The site on this Enterobacterales insecticidal crystal-related protein posed a problem of mixed chemistry. Its strands, loops and short stretch of helix place aliphatic and aromatic side chains among acidic, basic and neutral polar ones. A binder has to cover nonpolar surface there while leaving nearby polar groups with either a partner or access to water.

Target sequence: MSEIEAISLKAPISVIAKVTNKSVYKLKLIQDSIRLDQGEWTTLPPQLINKSSDNTPGKGIWRSDSNSLLGGVAGRCTYVFVDSKGEIYSIYITWNNPLIGSSSYSISTDYEGDDLHLSYSAENGNNPIVEYTIVS

Starting minibinder, 71 residues: RRYRYVYYDADGRRHYTTVRDDDYPDAAERALTRAFYRKALATAKSPEERRRRRQDIFENIDDFLAEARRQ

This is the structural model for those sequences.
Amino acid sequence: MSEIEAISLKAPISVIAKVTNKSVYKLKLIQDSIRLDQGEWTTLPPQLINKSSDNTPGKGIWRSDSNSLLGGVAGRCTYVFVDSKGEIYSIYITWNNPLIGSSSYSISTDYEGDDLHLSYSAENGNNPIVEYTIVS
Amino acid sequence: RRYRYVYYDADGRRHYTTVRDDDYPDAAERALTRAFYRKALATAKSPEERRRRRQDIFENIDDFLAEARRQ
């Protein structure tokens, strides 16, 4: 049984977050932005998610699990990047997979240019993989 | 104070939202980060020094933000 499968059998609610960075920008974690409103960390968000290079996107992966039979998972983190003009911006990432009710996920930015595209996709259920994608 | 940010839905459509400082927990952090960043770069005496400071701030963002909060 894989480590991921073993964890799923133990924790009723979890979220695996994957960031695929297809942008030209390196993403640096603001450490104090890490917040887990519900659940516990299994793997923390990485300090750095590299820019895309030679058709290879930068990748980041983290995981949080419920810490009770009646609890969901909810959290957030923030990355910064510097654009081509040297100005600093933020990318905000959230996940909320409650025991009862609809899940919600988001990725957003204070960068107003139209040359950056953010999206996410999420599996249904108690143990989704949520993929956040950043494209420039 | 109001802040605007952009997000994209599952269909790829672009959306803007406006939040107040007290309604979005990271809005004040964003404003402080940008203001302090610009101040730190304004004192650079050359383009090379400015570039080095940008990299140093980016690589050490947590230390930079800790200093900004003390200001």

All structures and outcomes here are computed predictions rather than measurements, and real binding may differ. Each mutant was made from the best design so far, called the incumbent, and compared with it.

## Mutant 1: Y24R

Tyr24, in a binder loop, rested against the target's Tyr92. With arginine there, predicted binding was about the same, and the starting design remained the incumbent. Arg24 found no lasting partner, which suggested that the aromatic contact had contributed little.

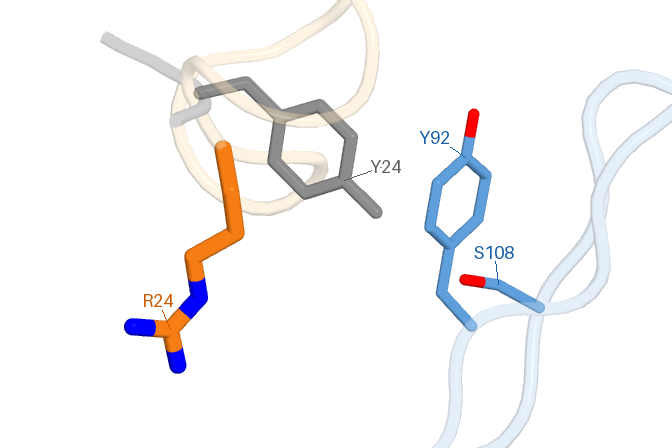
Y24R beside target Tyr92 and Ser108, with the old side chain in gray, the new one in orange and target residues in blue. These views use one predicted model apiece and draw its polar contacts as dashes; the description keeps to bonds found in a majority of the models.

## Mutant 2: Y37M

In the binder's first helix, Tyr37 lay across target Gly86, Glu87 and Ile88 and hydrogen-bonded to the Gly86 backbone. Methionine was predicted to be harmful and was not kept. The mutant could not be placed reliably on the target, perhaps because methionine has neither a flat ring nor a hydroxyl.

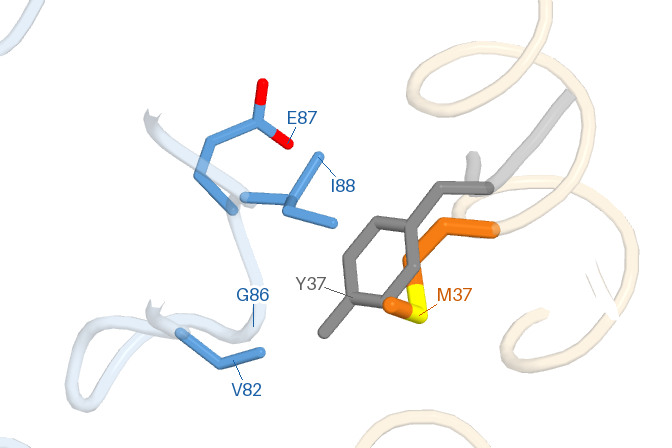
Y37M with target Val82, Gly86, Glu87 and Ile88.

## Mutant 3: F58D

Phe58, in the binder's second helix, sat among target Lys26, Lys28, Val80, Phe81 and Val82. Aspartate made predicted binding far weaker, so the incumbent stayed. No dependable binding geometry emerged. Despite the nearby lysines, a small carboxylate probably suited these nonpolar residues and lysine stems poorly.

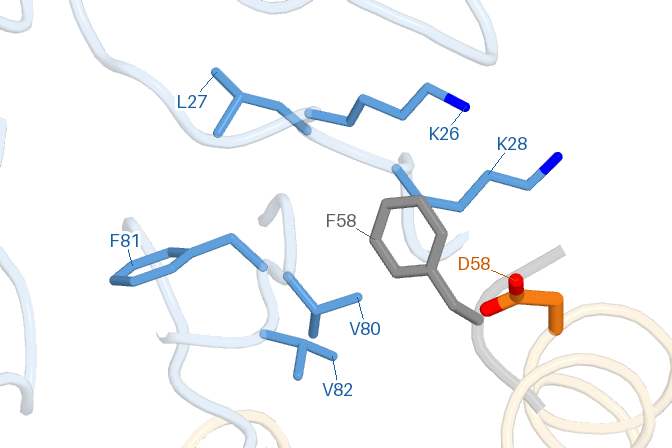
F58D overlaid on the earlier design's pose, with target Lys26, Leu27, Lys28, Val80, Phe81 and Val82.

## Mutant 4: F58L

Leucine replaced the same binder ring, which touched the target's two lysines and Val80 through Val82. Predicted binding was weaker, though by less than with aspartate, and Phe58 was retained. The mutant's placement was uncertain. Nonpolar character seemed to count for something, but leucine may have covered too little of the patch.

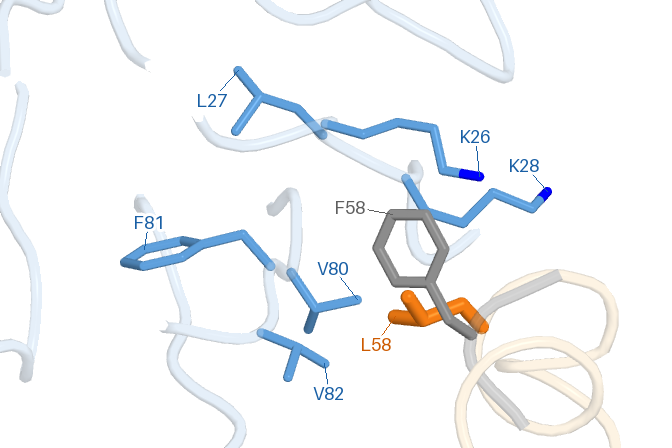
F58L among target Lys26, Leu27, Lys28, Val80, Phe81 and Val82.

## Mutant 5: D62R

Asp62, in the binder's third helix, touched target Gln31 and hydrogen-bonded to its backbone. The mutation was predicted to be very harmful and was dropped. It gave no trustworthy complex. A plausible reason was that a carboxylate can accept a hydrogen bond from a backbone amide, whereas the long, positive arginine side chain cannot.

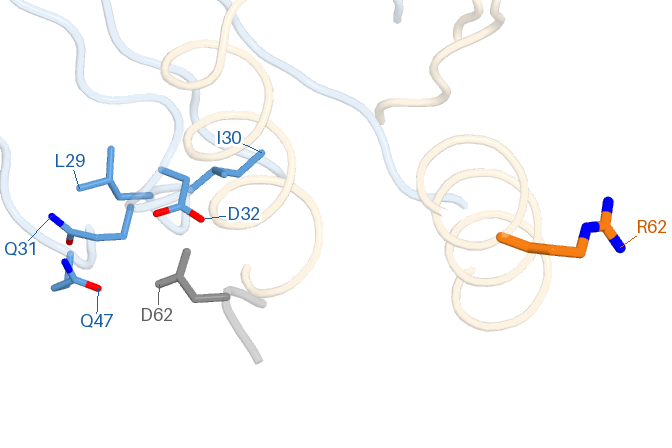
D62R overlaid on the earlier design's pose, with target Leu29, Ile30, Gln31, Asp32 and Gln47.

## Mutant 6: A68T

Near the end of the binder's third helix, Ala68 had no persistent contact with the target. Threonine was predicted to be harmless but offered no gain, leaving the incumbent in place. Thr68 also stayed clear of the target, which probably explained the tolerance. Binder Ile61 and Asp62 picked up contacts with target Ile30 without evident benefit.

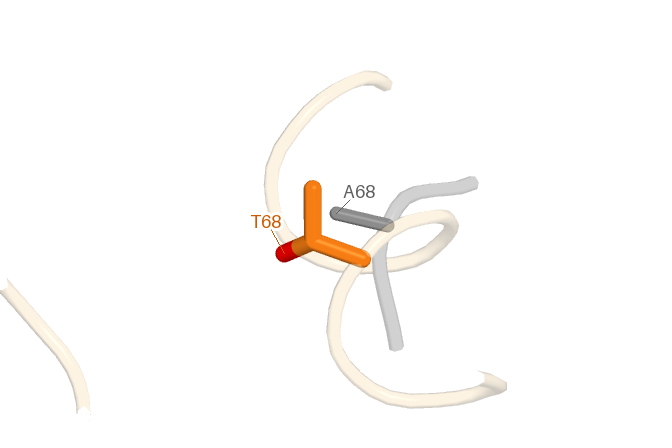
A68T, with no target residue near enough to be drawn.

## Mutant 7: I61Q

The binder's Ile61, also in the third helix, leaned on target Lys28 and Val80. Predicted binding became much weaker with glutamine, and isoleucine stayed. The bound arrangement was left in doubt, but a polar amide would likely pay to shed water beside a valine that offers it no side-chain hydrogen bond.

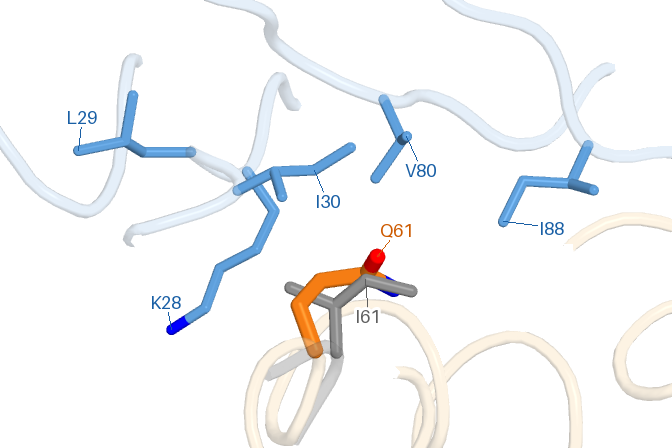
I61Q overlaid on the earlier design's pose, with target Lys28, Leu29, Ile30, Val80 and Ile88.

## Mutant 8: R14Y

From the binder's second strand, Arg14 hydrogen-bonded to the backbones of target Glu112 and Gly113 and touched Asp114. Tyrosine left predicted binding essentially unchanged and was not adopted.

Tyr14 held no steady contact. Binder Tyr8 and Glu59 lost hydrogen bonds to the target backbone, and binder Arg69 lost its salt bridge to target Asp32. Meanwhile, binder Ile61 and Asp62 met target Ile30, and Asp62 bonded to the backbone of target Asp32. These gains may have offset the losses.

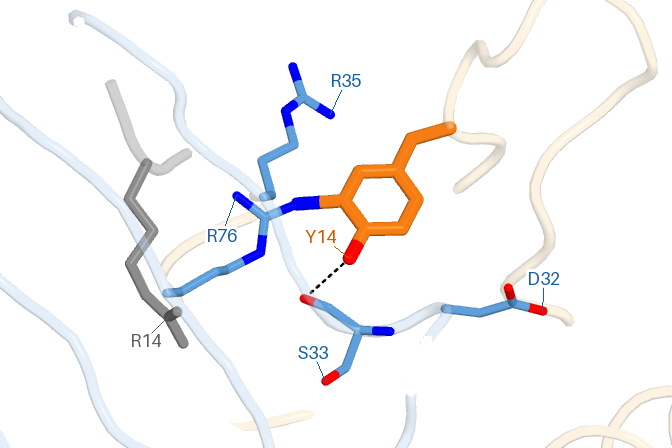
R14Y with the old binder overlaid on the new pose, showing target Asp32, Ser33, Arg35 and Arg76.

## Mutant 9: R38V

Arg38, in the binder's first helix, formed a salt bridge with target Glu87. The valine mutant had weaker predicted binding and was set aside. Its position on the target was unresolved. Loss of the charge pair was a likely cause, though valine's low helix propensity could also have contributed.

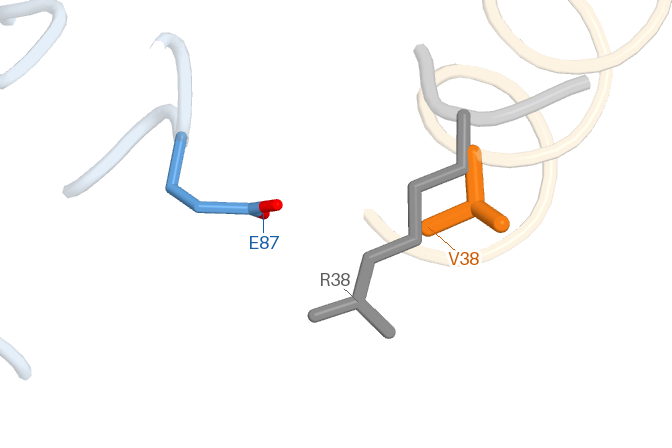
R38V beside target Glu87.

## Mutant 10: D62I

Isoleucine took the place of binder Asp62, the residue bonded to the backbone of target Gln31. Predicted binding was far weaker, and the incumbent was unchanged. No reliable pose was obtained. With both a positive and a nonpolar replacement faring badly, the missing carboxylate looked like the common cause.

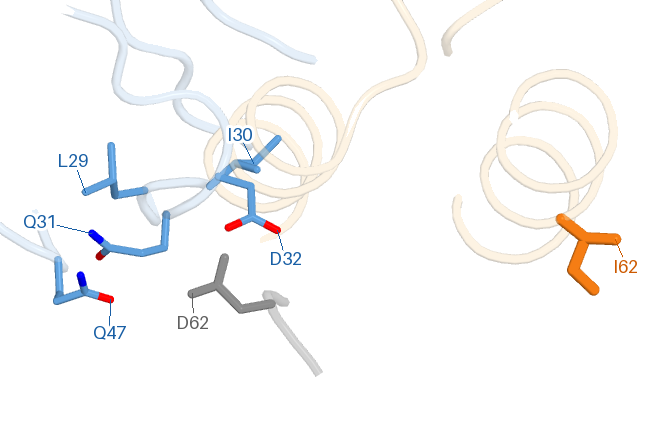
D62I overlaid on the earlier design's pose, with target Leu29, Ile30, Gln31, Asp32 and Gln47.

## Mutant 11: Y24H

The binder's loop residue Tyr24, which lay against target Tyr92, became histidine. This mutation was predicted to be helpful, and the mutant became the incumbent. His24 made no consistent target contact. Arginine had lost the same contact without any benefit, so the contacts did not explain the gain.

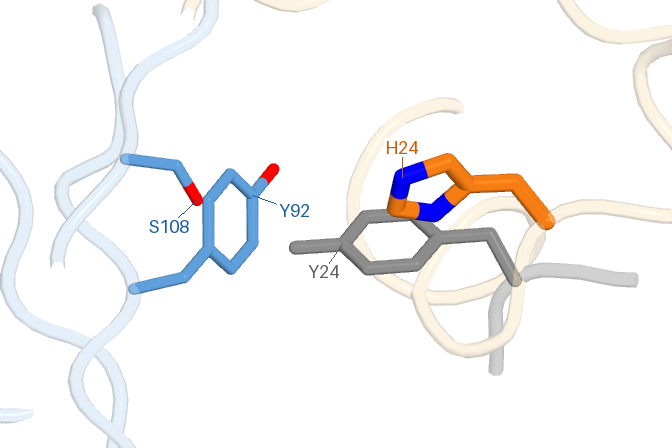
Y24H near target Tyr92 and Ser108.

## Mutant 12: R30G

In the new incumbent, Arg30 of the first helix pressed against target Asp110. With glycine, predicted binding was far stronger, and R30G was carried forward alongside Y24H.

Gly30 only grazed target Ser90, Tyr92 and Asp110. Elsewhere, binder Tyr16 gained packing against target Glu112 and a hydrogen bond to its backbone, while binder Arg38 settled against target Glu87. Removing a bulky side chain may have let the surfaces fit better, outweighing glycine's usual cost in a helix.

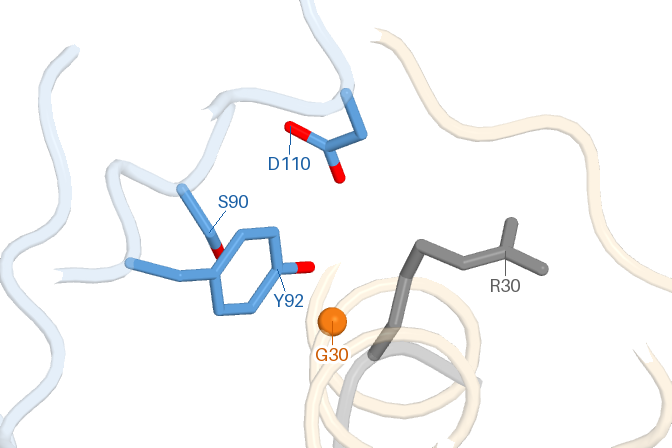
R30G facing target Ser90, Tyr92 and Asp110.

## Mutant 13: R4K

Arg4, in the binder's first strand, touched target Glu112 and formed a salt bridge with it. Lysine made no appreciable difference to predicted binding, so arginine stayed. Lys4 kept the contact without the salt bridge, and binder Tyr16 stopped packing against the same glutamate. This charge pair appeared dispensable.

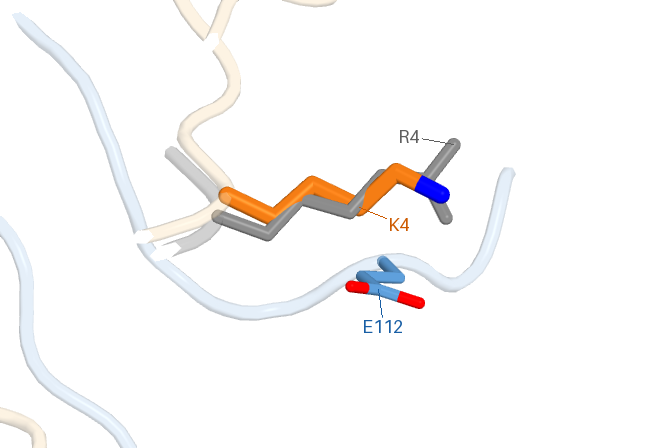
R4K beside target Glu112.

## Mutant 14: I61F

In this incumbent, binder Ile61 only brushed target Lys28, Leu29, Val80 and Ile88. Phenylalanine was predicted to be very harmful and was discarded. The ring did pack against target Ile30, Val80 and Ile88, but the binder's Tyr16 and Arg38 lost the contacts gained with R30G. Its extra bulk may have shifted the binder, trading overall fit for local contact.

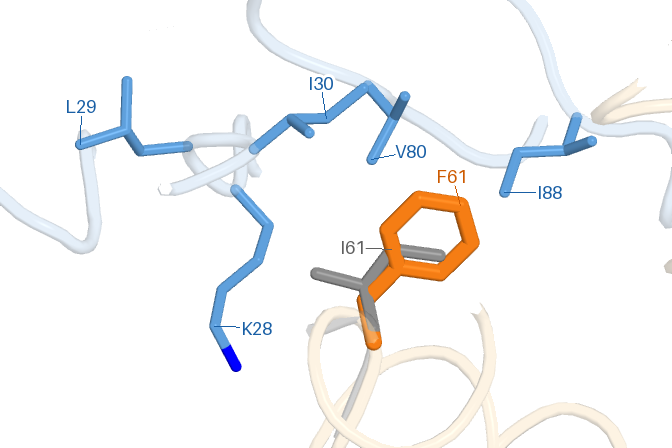
I61F among target Lys28, Leu29, Ile30, Val80 and Ile88.

## Mutant 15: F58Y

This mutation added a hydroxyl to binder Phe58, the ring lying among target Lys26, Lys28 and Val80 through Val82. Much weaker predicted binding followed, and phenylalanine was kept. Tyr58 retained those neighbors and added a hydrogen bond to the target's Lys26 backbone, while binder Arg54 lost one to the target's Gly86 backbone. The hydroxyl may have been costly to accommodate, but this exchange hardly explained so large a drop.

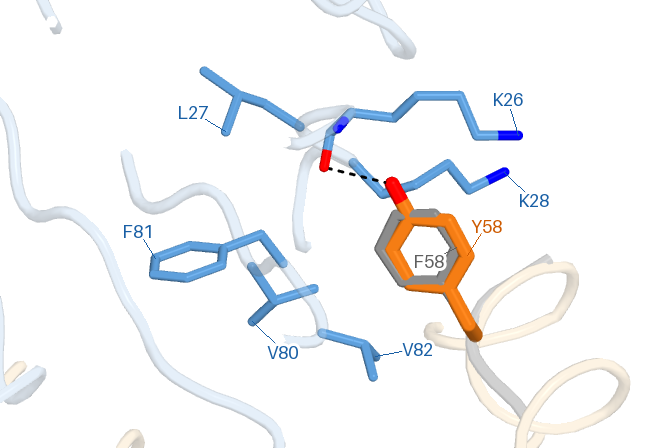
F58Y with target Lys26, Leu27, Lys28, Val80, Phe81 and Val82.

## Mutant 16: Y8W

Tyr8, in the binder's first strand, paired backbone to backbone with target Ile107, hydrogen-bonded to the Leu116 backbone and touched His117 and Leu118. Tryptophan was predicted to be harmless, though it did not displace the incumbent. Trp8 lost the hydrogen bonds but spread over target Thr109 and Leu116 through Leu118, so broader packing may have compensated.

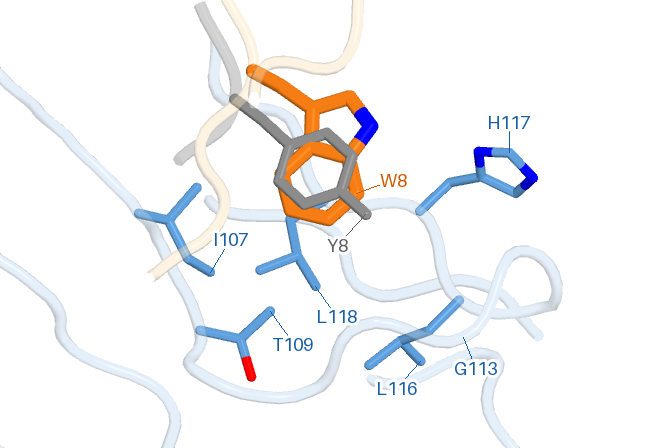
Y8W with target Ile107, Thr109, Gly113, Leu116, His117 and Leu118.

## Mutant 17: F58Q

Glutamine replaced binder Phe58 on the patch formed by target Lys26, Lys28 and Val80 through Val82. Predicted binding was far weaker, and the mutation was not retained. The complex could not be modelled with confidence. As with aspartate, a polar group seemed a poor substitute for the nonpolar ring.

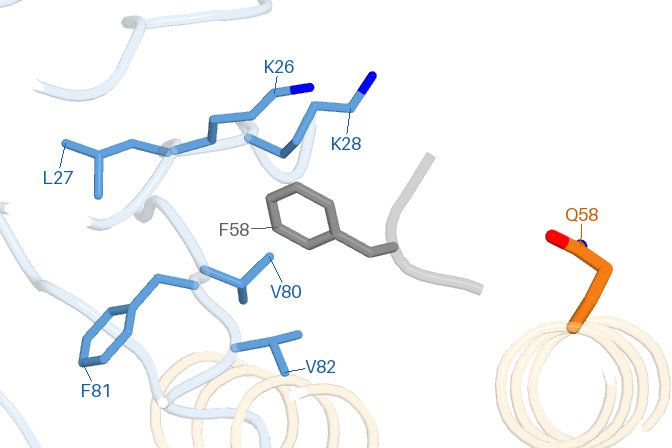
F58Q overlaid on the earlier design's pose, with target Lys26, Leu27, Lys28, Val80, Phe81 and Val82.

## Mutant 18: E29L

Glu29, in the binder's first helix, had no stable partner on the target. Leucine gave stronger predicted binding, and this mutant became the incumbent. The binder's Leu29 packed against target Ile30 and Ser33, although binder Tyr5 lost contact with target Ser108 and binder Tyr16 with target Glu112. The added nonpolar contact probably outweighed those losses.

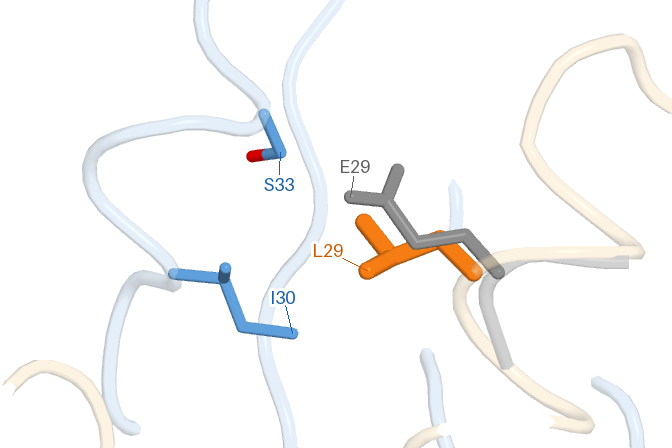
E29L beside target Ile30 and Ser33.

## The resulting design

The best design carried Y24H, E29L and R30G. Its predicted binding was far stronger than that of the starting design, and its interface was modelled with confidence.

Final sequence: RRYRYVYYDADGRRHYTTVRDDDHPDAALGALTRAFYRKALATAKSPEERRRRRQDIFENIDDFLAEARRQ

In this complex, the binder's loop engaged the target. His24 lay against target Tyr92 and Thr94, and Pro25 against target Arg76. Binder Asp26 formed a salt bridge with that arginine, hydrogen-bonded to target Thr78 and touched target Tyr92. The remaining contacts came from the binder's three helices.

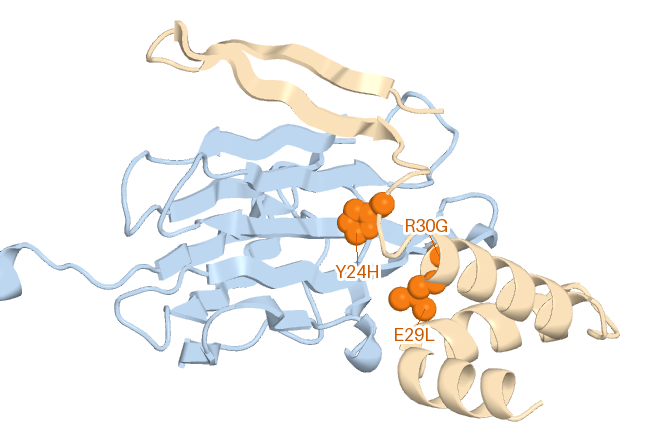
The whole final complex, with the target in pale blue, the binder in pale orange and side chains that differ from the start as orange spheres.

## What this target wants from a binder

The predictions most strongly favored keeping three binder residues. Phe58 supplied a nonpolar ring for the patch around target Val80, Ile61 a moderately sized aliphatic neighbor, and Asp62 a short hydrogen-bond acceptor for the target's Gln31 backbone. On the evidence of one mutant each, they also favored binder Tyr37 over target Gly86 and binder Arg38 opposite target Glu87.

Predicted gains came from glycine at binder position 30, leucine at 29 and, for unclear reasons, histidine at 24. Binder positions 4, 8, 14 and 68 each tolerated the one substitution tried. The changes to avoid, by these predictions, were a smaller or more polar residue at 58, even tyrosine; a polar or bulky aromatic one at 61; and loss of the carboxylate at 62, the phenol at 37 or the positive side chain at 38.